# Mutational analysis of a nanobody designed against internalin

Target, internalin from *Algibacter lectus* (possibly a single domain): MDIQTVTVYLNENSIGDNEYAIDSEFGPYQDSNIFNNVEGGLHTIYVRDKNGCGIDSEKISVISIPKFFTPNGDGFNDTWLALGISKEFQTDVSIYIYDRYGKLLNILDPFGPGWDGTFKGYPMPSSDYWYTVDFQELFSQKHRQFKGHFTLKR

Starting nanobody, numbered sequentially along the chain: QVQLVESGGGLVQAGGSLRLSCAASGLTISTHTVGWFRQAPGKEREFVAAINAEGSTNYADSVKGRFTISRDNSKNTQYLQMNSLKPEDTAVYYCAAQNDDDDSNVVNLRYWGQGTQVTVSS

Predicted starting complex, target first:
């Protein structure tokens, strides 16, 4: 079930002996700037200095690209979607899905329910499919592009 | 130790102009994305403008054509020129800076200033 999780590395140049928590200001806090098994989506990082007072917080966007999905109607992984994209963090988002011959199968709404594995109403076979995800980060203006493939498993 | 210090806020009549400054110490803005956010009472903090290390700029739709971000690397200072101010621009304006690291697995945390009040009267 971890097809939608990634490892997050925090880069912070602040002075101090910091500890970090994710999604709860009450912790658990850890000394490491590395969070494993983070689901794609929006998260909040809480940072406190062990010798100071108060807690700072910062929202982050965690991008996750699922490696497979199973459109069998069981309520688990029934659609494929790039996770973590939000209007707060990205602009100019495009997501395209192709078959192995380069045929465009879907222009995916990044804010919709995801791809259900059909083309013109017909279920596509169990196979690998290819994607591109393009966007611009809102604050830094950097263009990001993810290319790869995923498996439709029936 | 990184510090961002805003200045230039104040009270201005609608249609007027203000120039905000943000002086940085403990980092070199030429290698960072720097910019501004604002927070009006009872609202969430929202993006206003940014300029990255390469000089590319981005603006919120609500301020395009009225606000201009710039920087002076020799003074380690960024500026926000705000023209044609409206009462809706009333907010605390926060300076922000973020390292331009482009590793997709790395989340660069932002440094924030303490804010400067801008009040636009009708």
């Amino acid at each position: 079930m971890d097809i939608q999780t990634v490892t997050v590395y925090l880069n912070e140049n602040s002075i101090g002996d910091n500890e970090y928590a994710i999604d709860s200001e009450f912790g658990p806090y850890q000394d490491s700037n590395i969070f494993n098994n983070v689901e794609g989506g929006l998260h909040t990082i809480y940072v406190r200095d062990k010798n100071g007072c108060g807690i700072d917080s910062e929202k982050i966007s965690v991008i996750s690209i699922p490696k497979f999905f199973t459109p069998n109607g069981d309520g688990f992984n029934d659609t494929w979607l790039a996770l973590g994209i939000s209007k707060e963090f990205q602009t100019d988002v495009s997501i395209y899905i192709y078959d192995r011959y380069g045929k465009l199968l879907n222009i995916l709404d990044p804010f919709g329910p995801g791809w259900d594995g059909t083309f013109k109403g017909y279920p596509m076979p169990s196979s690998d499919y290819w994607y591109t995800v393009d966007f611009q980060e809102l604050f830094s203006q950097k263009h990001r592009q993810f290319k790869g493939h995923f498996t439709l498993k029936r | 130790q990184v510090q961002l210090v805003e200045s230039g806020g104040g009270l201005v009549q609608a249609g007027g102009s203000l120039r905000l400054s943000c002086a940085a110490s403990g980092l070199t803005i030429s290698t960072h994305t720097v910019g501004w956010f604002r927070q009006a009472p009872g609202k969430e903090r929202e993006f206003v403008a940014a300029i990255n290390a390469e000089g590319s700029t981005n603006y919120a739709d609500s301020v395009k054509g009225r606000f201009t971000i710039s920087r002076d690397n020799s003074k380690n200072t960024q500026y926000l020129q705000m023209n044609s101010l409206k009462p809706e621009d009333t907010a605390v304006y926060y300076c922000a800076a973020q390292n331009d690291d482009d590793d997709s697995n790395v989340v660069n945390l932002r440094y924030w200033g303490q804010g400067t009040q801008v009040t636009v009267s009708s």

All structures described here, and all gains, losses and neutral effects, were computed rather than measured.

1. Together, A96G and R110V in CDR3 were expected to reduce affinity. Ala96 had packed against the target's Phe139, which glycine scarcely reached. Val110 still met that ring but could not replace arginine's salt bridge to target Glu58. Either loss may have mattered, and the starting design remained the incumbent.

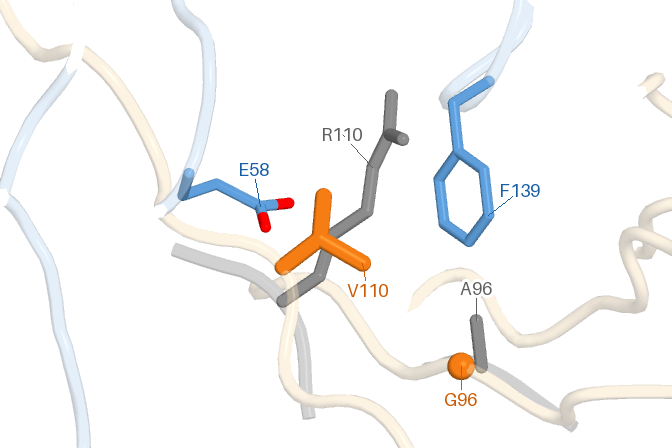
R110V and A96G beside target Glu58 and Phe139, with old side chains in gray, new ones in orange and target residues in blue. In every panel, a dashed line is a polar contact in that particular model; some don't hold up in repeat predictions, and the text doesn't count them.

2. The CDR3 pair N99P and V107I was expected to enhance affinity and became the incumbent. Position 99 remained peripheral, while Ile107 kept valine's packing on target Val8, Leu10 and Ile60 and its backbone hydrogen bonds to Tyr9 and Asn11. Binder Arg110 gained a backbone hydrogen bond to target Glu58. Proline may have stiffened the loop, or isoleucine filled its site better.

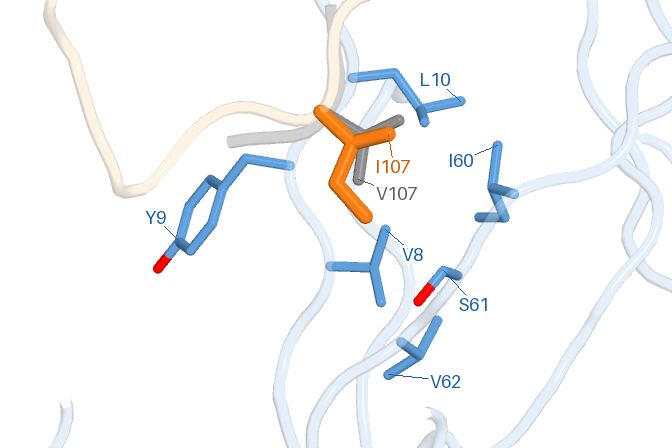
V107I with target Val8, Tyr9, Leu10 and Ile60 to Val62.

3. G35N in CDR1 with P99A in CDR3 brought a large drop in predicted affinity. Asn35 packed on target Phe139 and hydrogen-bonded to its backbone, but the pose shifted, and binder Thr33, Phe47 and Ala50 lost their packing on that residue. Crowding around the ring is plausible, although removing the proline may also have contributed.

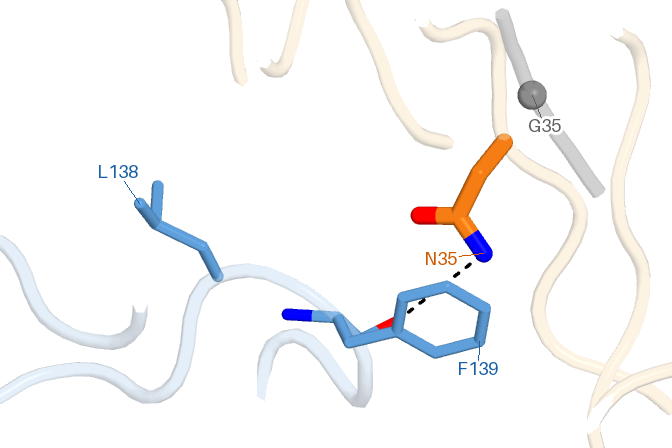
G35N beside target Leu138 and Phe139.

4. N108G in CDR3 was expected to enhance affinity greatly and was carried forward. Asn108 had rested on target Asn11, whereas glycine made only glancing contacts in a shifted pose. Binder Ile107 now packed on target Ile63, Phe89, Phe135 and Glu137, and binder residues 105 and 107 formed backbone hydrogen bonds with target Ile63 and Ser61, respectively. Glycine's small size or backbone freedom probably permitted this rearrangement.

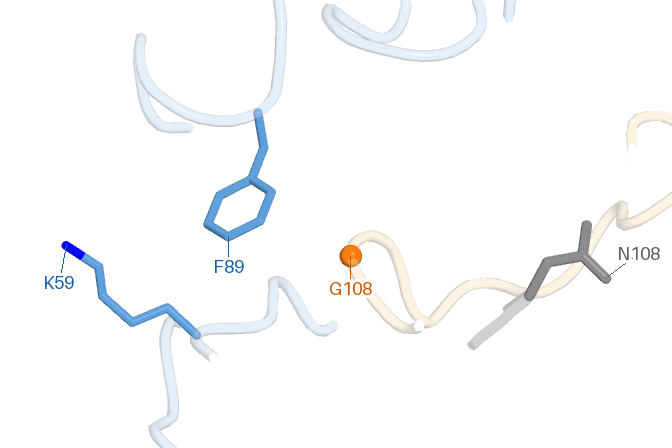
N108G near target Lys59 and Phe89, with the old binder laid onto the new pose.

5. Combining D102W and I107N in CDR3 was expected to reduce affinity sharply. Trp102 gained packing on target Tyr9 and a backbone hydrogen bond to Lys142. Asn107 kept the backbone bond to target Ser61 but lost all of isoleucine's packing. A polar amide seems ill suited to that largely hydrophobic patch, though the mutations were not separated.

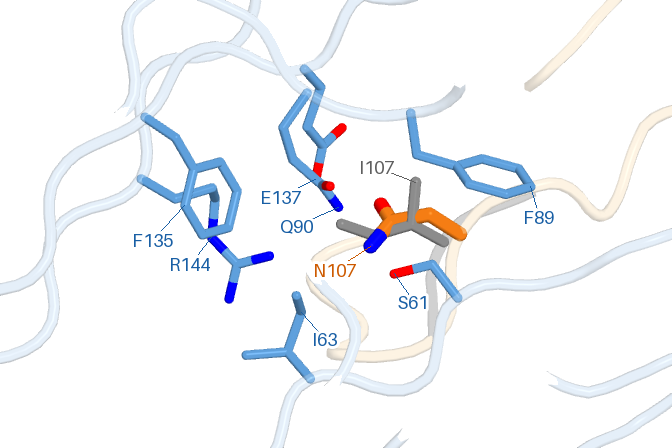
I107N among target Ser61, Ile63, Phe89, Phe135 and Glu137.

6. Predicted affinity fell steeply with G108L in CDR3. Leucine packed on target Asn11, as the original asparagine had, and the pose shifted, breaking the backbone pairing between binder Asn105 and target Ile63. A side chain here appeared incompatible with the incumbent's loop arrangement.

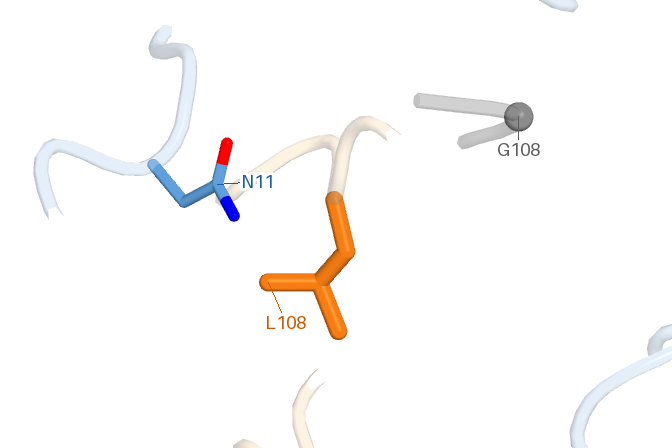
G108L beside target Asn11, with the old binder laid onto the new pose.

7. I107V and R110L, both in CDR3, were expected to reduce affinity. Val107 still packed on target Phe89 and Glu137 but no longer on Ile63 or Phe135. Leu110 preserved arginine's backbone hydrogen bond to target Glu58 and its packing on Phe139, so the contacts pointed more toward position 107.

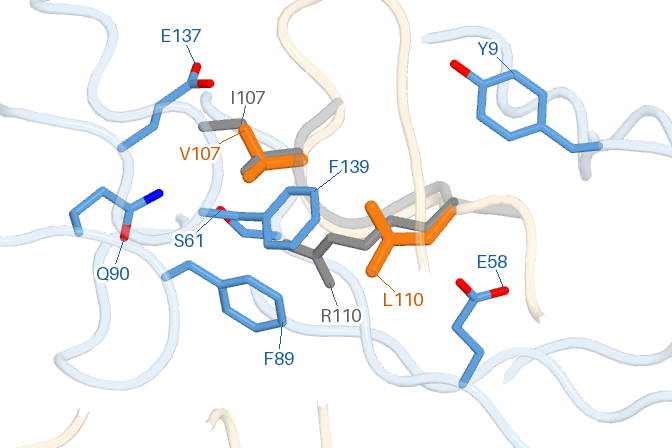
I107V and R110L with target Glu58, Ser61, Phe89, Glu137 and Phe139.

8. On its own, I107V was also expected to reduce affinity. Valine, one carbon smaller than isoleucine, again lost packing on target Ile63 and Phe135 while retaining the backbone bond to Ser61. Incomplete filling of this patch could therefore account for the preceding result as well, and the incumbent kept Ile107.

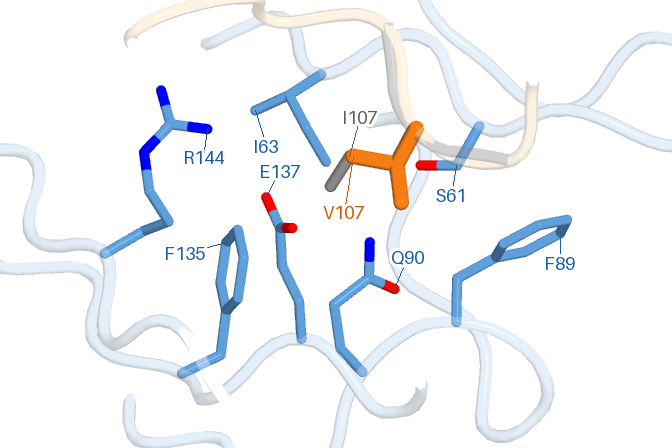
I107V among target Ser61, Ile63, Phe89, Phe135 and Glu137.

9. D103P in CDR3 left predicted affinity essentially unchanged and was not adopted. Aspartate had only brushed target Arg144, and proline added a backbone hydrogen bond to it. The acidic side chain seemed dispensable despite the positive charge nearby.

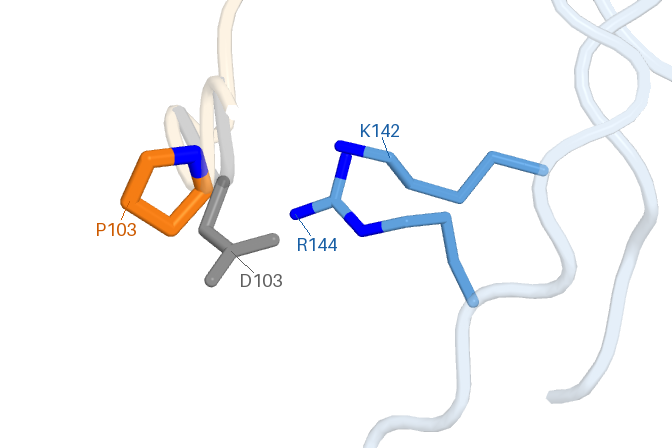
D103P near target Lys142 and Arg144.

10. No appreciable change in affinity was expected from V34I in CDR1. Both residues made only marginal contact with target Phe139, so the extra carbon apparently added little to the interface. The incumbent retained valine.

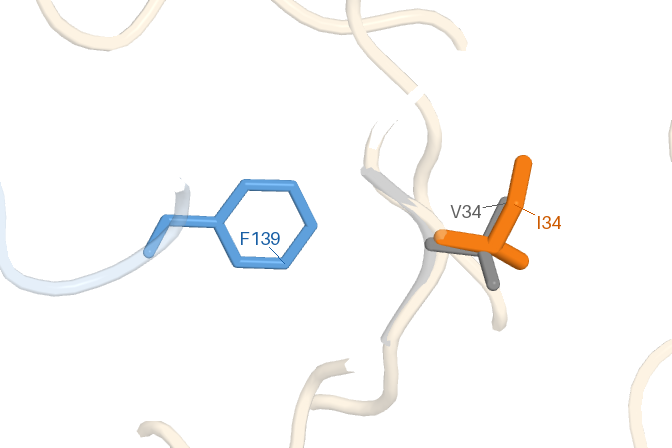
V34I near target Phe139.

11. S56Y in CDR2 with D103N in CDR3 was predicted to be neutral and was set aside. Tyr56 kept serine's hydrogen bond to target Gln141, a backbone interaction that needs no particular side chain. Asn103, like proline before it, gained a backbone bond to target Arg144 without evident benefit.

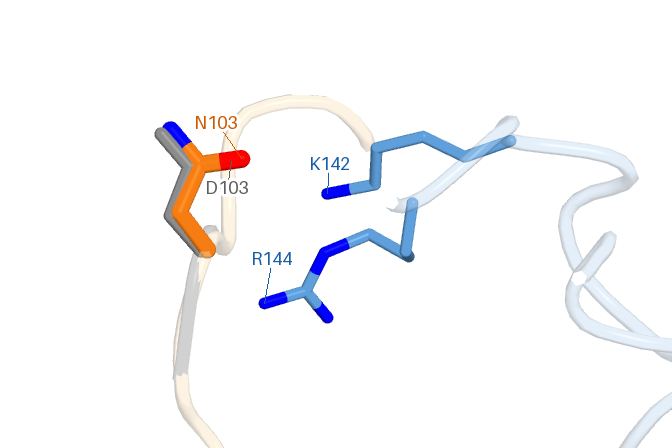
D103N near target Lys142 and Arg144.

12. A50V in CDR2 was expected to reduce affinity. Valine packed on target Phe139 as alanine had, but binder Phe47 and Asn58 lost their packing and hydrogen bond, respectively, with target Leu138. The branched side chain probably fitted less well in a confined space, and new contacts by binder Gln1, Gln3 and Ser56 did not compensate.

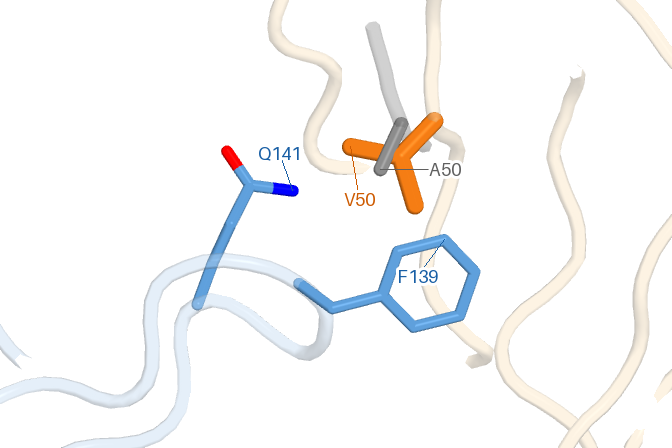
A50V beside target Phe139 and Gln141.

13. A large loss of affinity was predicted for P99V with G108T in CDR3. Val99 gave up proline's packing on target Tyr9. Thr108 packed on and hydrogen-bonded to target Asn11, while the pose shifted and the backbone pairing with target Ser61 and Ile63 disappeared. The resemblance to G108L implicated position 108, without excluding a cost at 99.

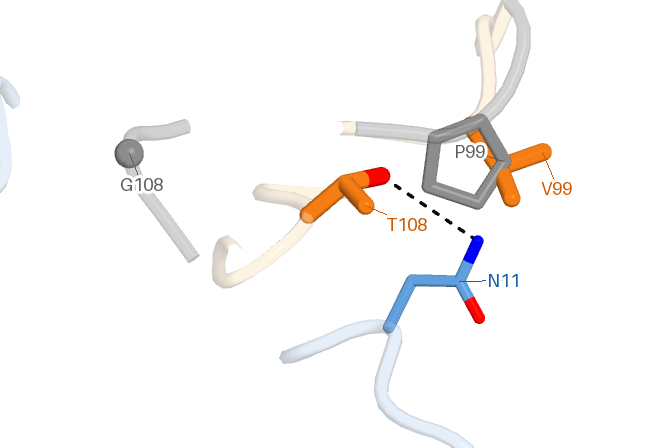
G108T and P99V with target Asn11, the old binder laid onto the new pose.

14. The CDR3 mutations D101N and S104T were expected to leave affinity about the same. Position 101 still only grazed target Lys142, and Thr104 maintained serine's backbone hydrogen bond to target Arg144. Neither side chain seemed important to the interface, and the incumbent stood.

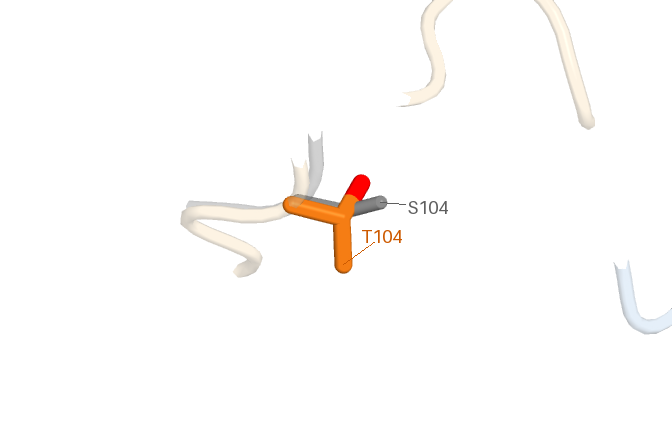
S104T, with no target residue close enough to be drawn.

15. T33P in CDR1 and N105T in CDR3 were together expected to reduce affinity. Pro33 kept threonine's packing on target Phe139 and Ser140. Thr105 preserved the backbone pairing with target Ile63, packed on that residue, and hydrogen-bonded to Gln4, which asparagine had only packed against. These contacts did not explain the decline.

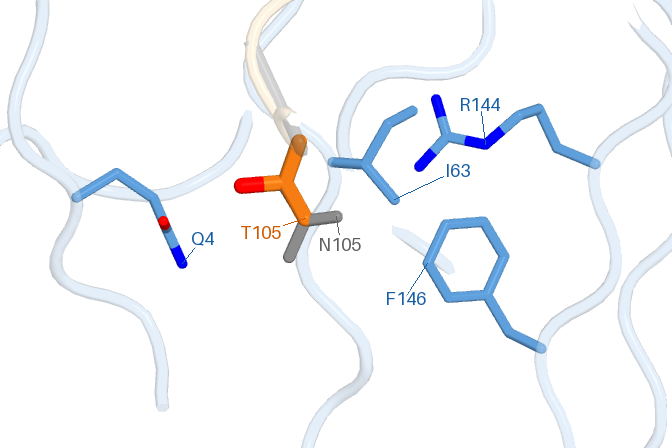
N105T among target Gln4, Ile63, Arg144 and Phe146.

16. G35P in CDR1 with D101Y in CDR3 lowered predicted affinity substantially. Tyr101 exchanged aspartate's faint contact with target Lys142 for an equally faint one with Tyr9. Pro35 packed on target Phe139, but binder Ala50 and Gln98 ceased to do so. As with Asn35, added bulk may have displaced the ring from its other partners, though neither replacement was tested alone.

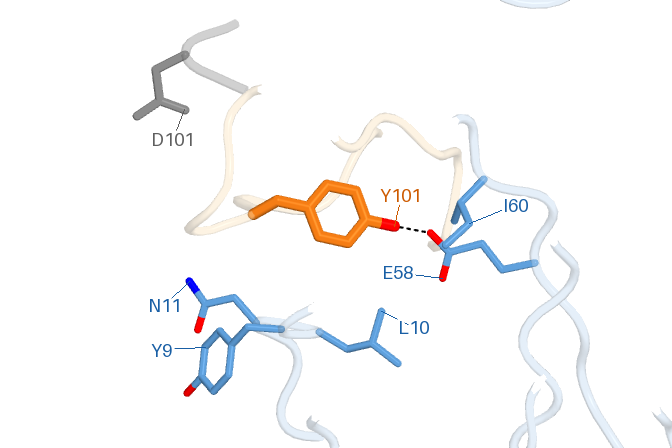
D101Y with target Tyr9, Leu10, Asn11, Glu58 and Ile60, the old binder laid onto the new pose.

The best design was the incumbent established in trial 4. It carried N99P, V107I and N108G, and its predicted affinity was far higher than that of the starting nanobody.

Final sequence: QVQLVESGGGLVQAGGSLRLSCAASGLTISTHTVGWFRQAPGKEREFVAAINAEGSTNYADSVKGRFTISRDNSKNTQYLQMNSLKPEDTAVYYCAAQPDDDDSNVIGLRYWGQGTQVTVSS

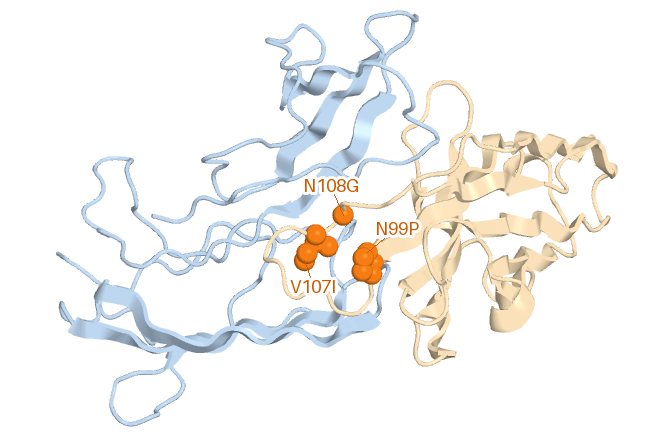
The final complex, with the target in pale blue, the binder in pale orange and side chains that differ from the start as orange spheres.

The predictions favored a binder that engaged two sites. At the first, target Phe139 was surrounded by binder Thr33, Phe37, Phe47, Ala50, Ala96, Gln98 and Arg110, while Asn52 and Asn58 hydrogen-bonded to the flanking target backbone. This site appeared to need room for the ring, with alanine preferred to valine at binder position 50 and, less certainly, glycine preferred at 35.

At the second, CDR3 paired its backbone with target Ser61 and Ile63. The predictions favored glycine at binder position 108, apparently to allow that pairing, and isoleucine at 107 to cover target Ile63, Phe89 and Phe135. Binder Pro99, Leu109 and Tyr111 added packing on target Tyr9, although proline's contribution was never isolated. Binder positions 34, 56, 103 and 104 tolerated the substitutions tried, as did 101 with asparagine. The changes to avoid were a side chain at 108, a smaller or polar residue at 107, and extra bulk around target Phe139, even where the new residue made contacts of its own.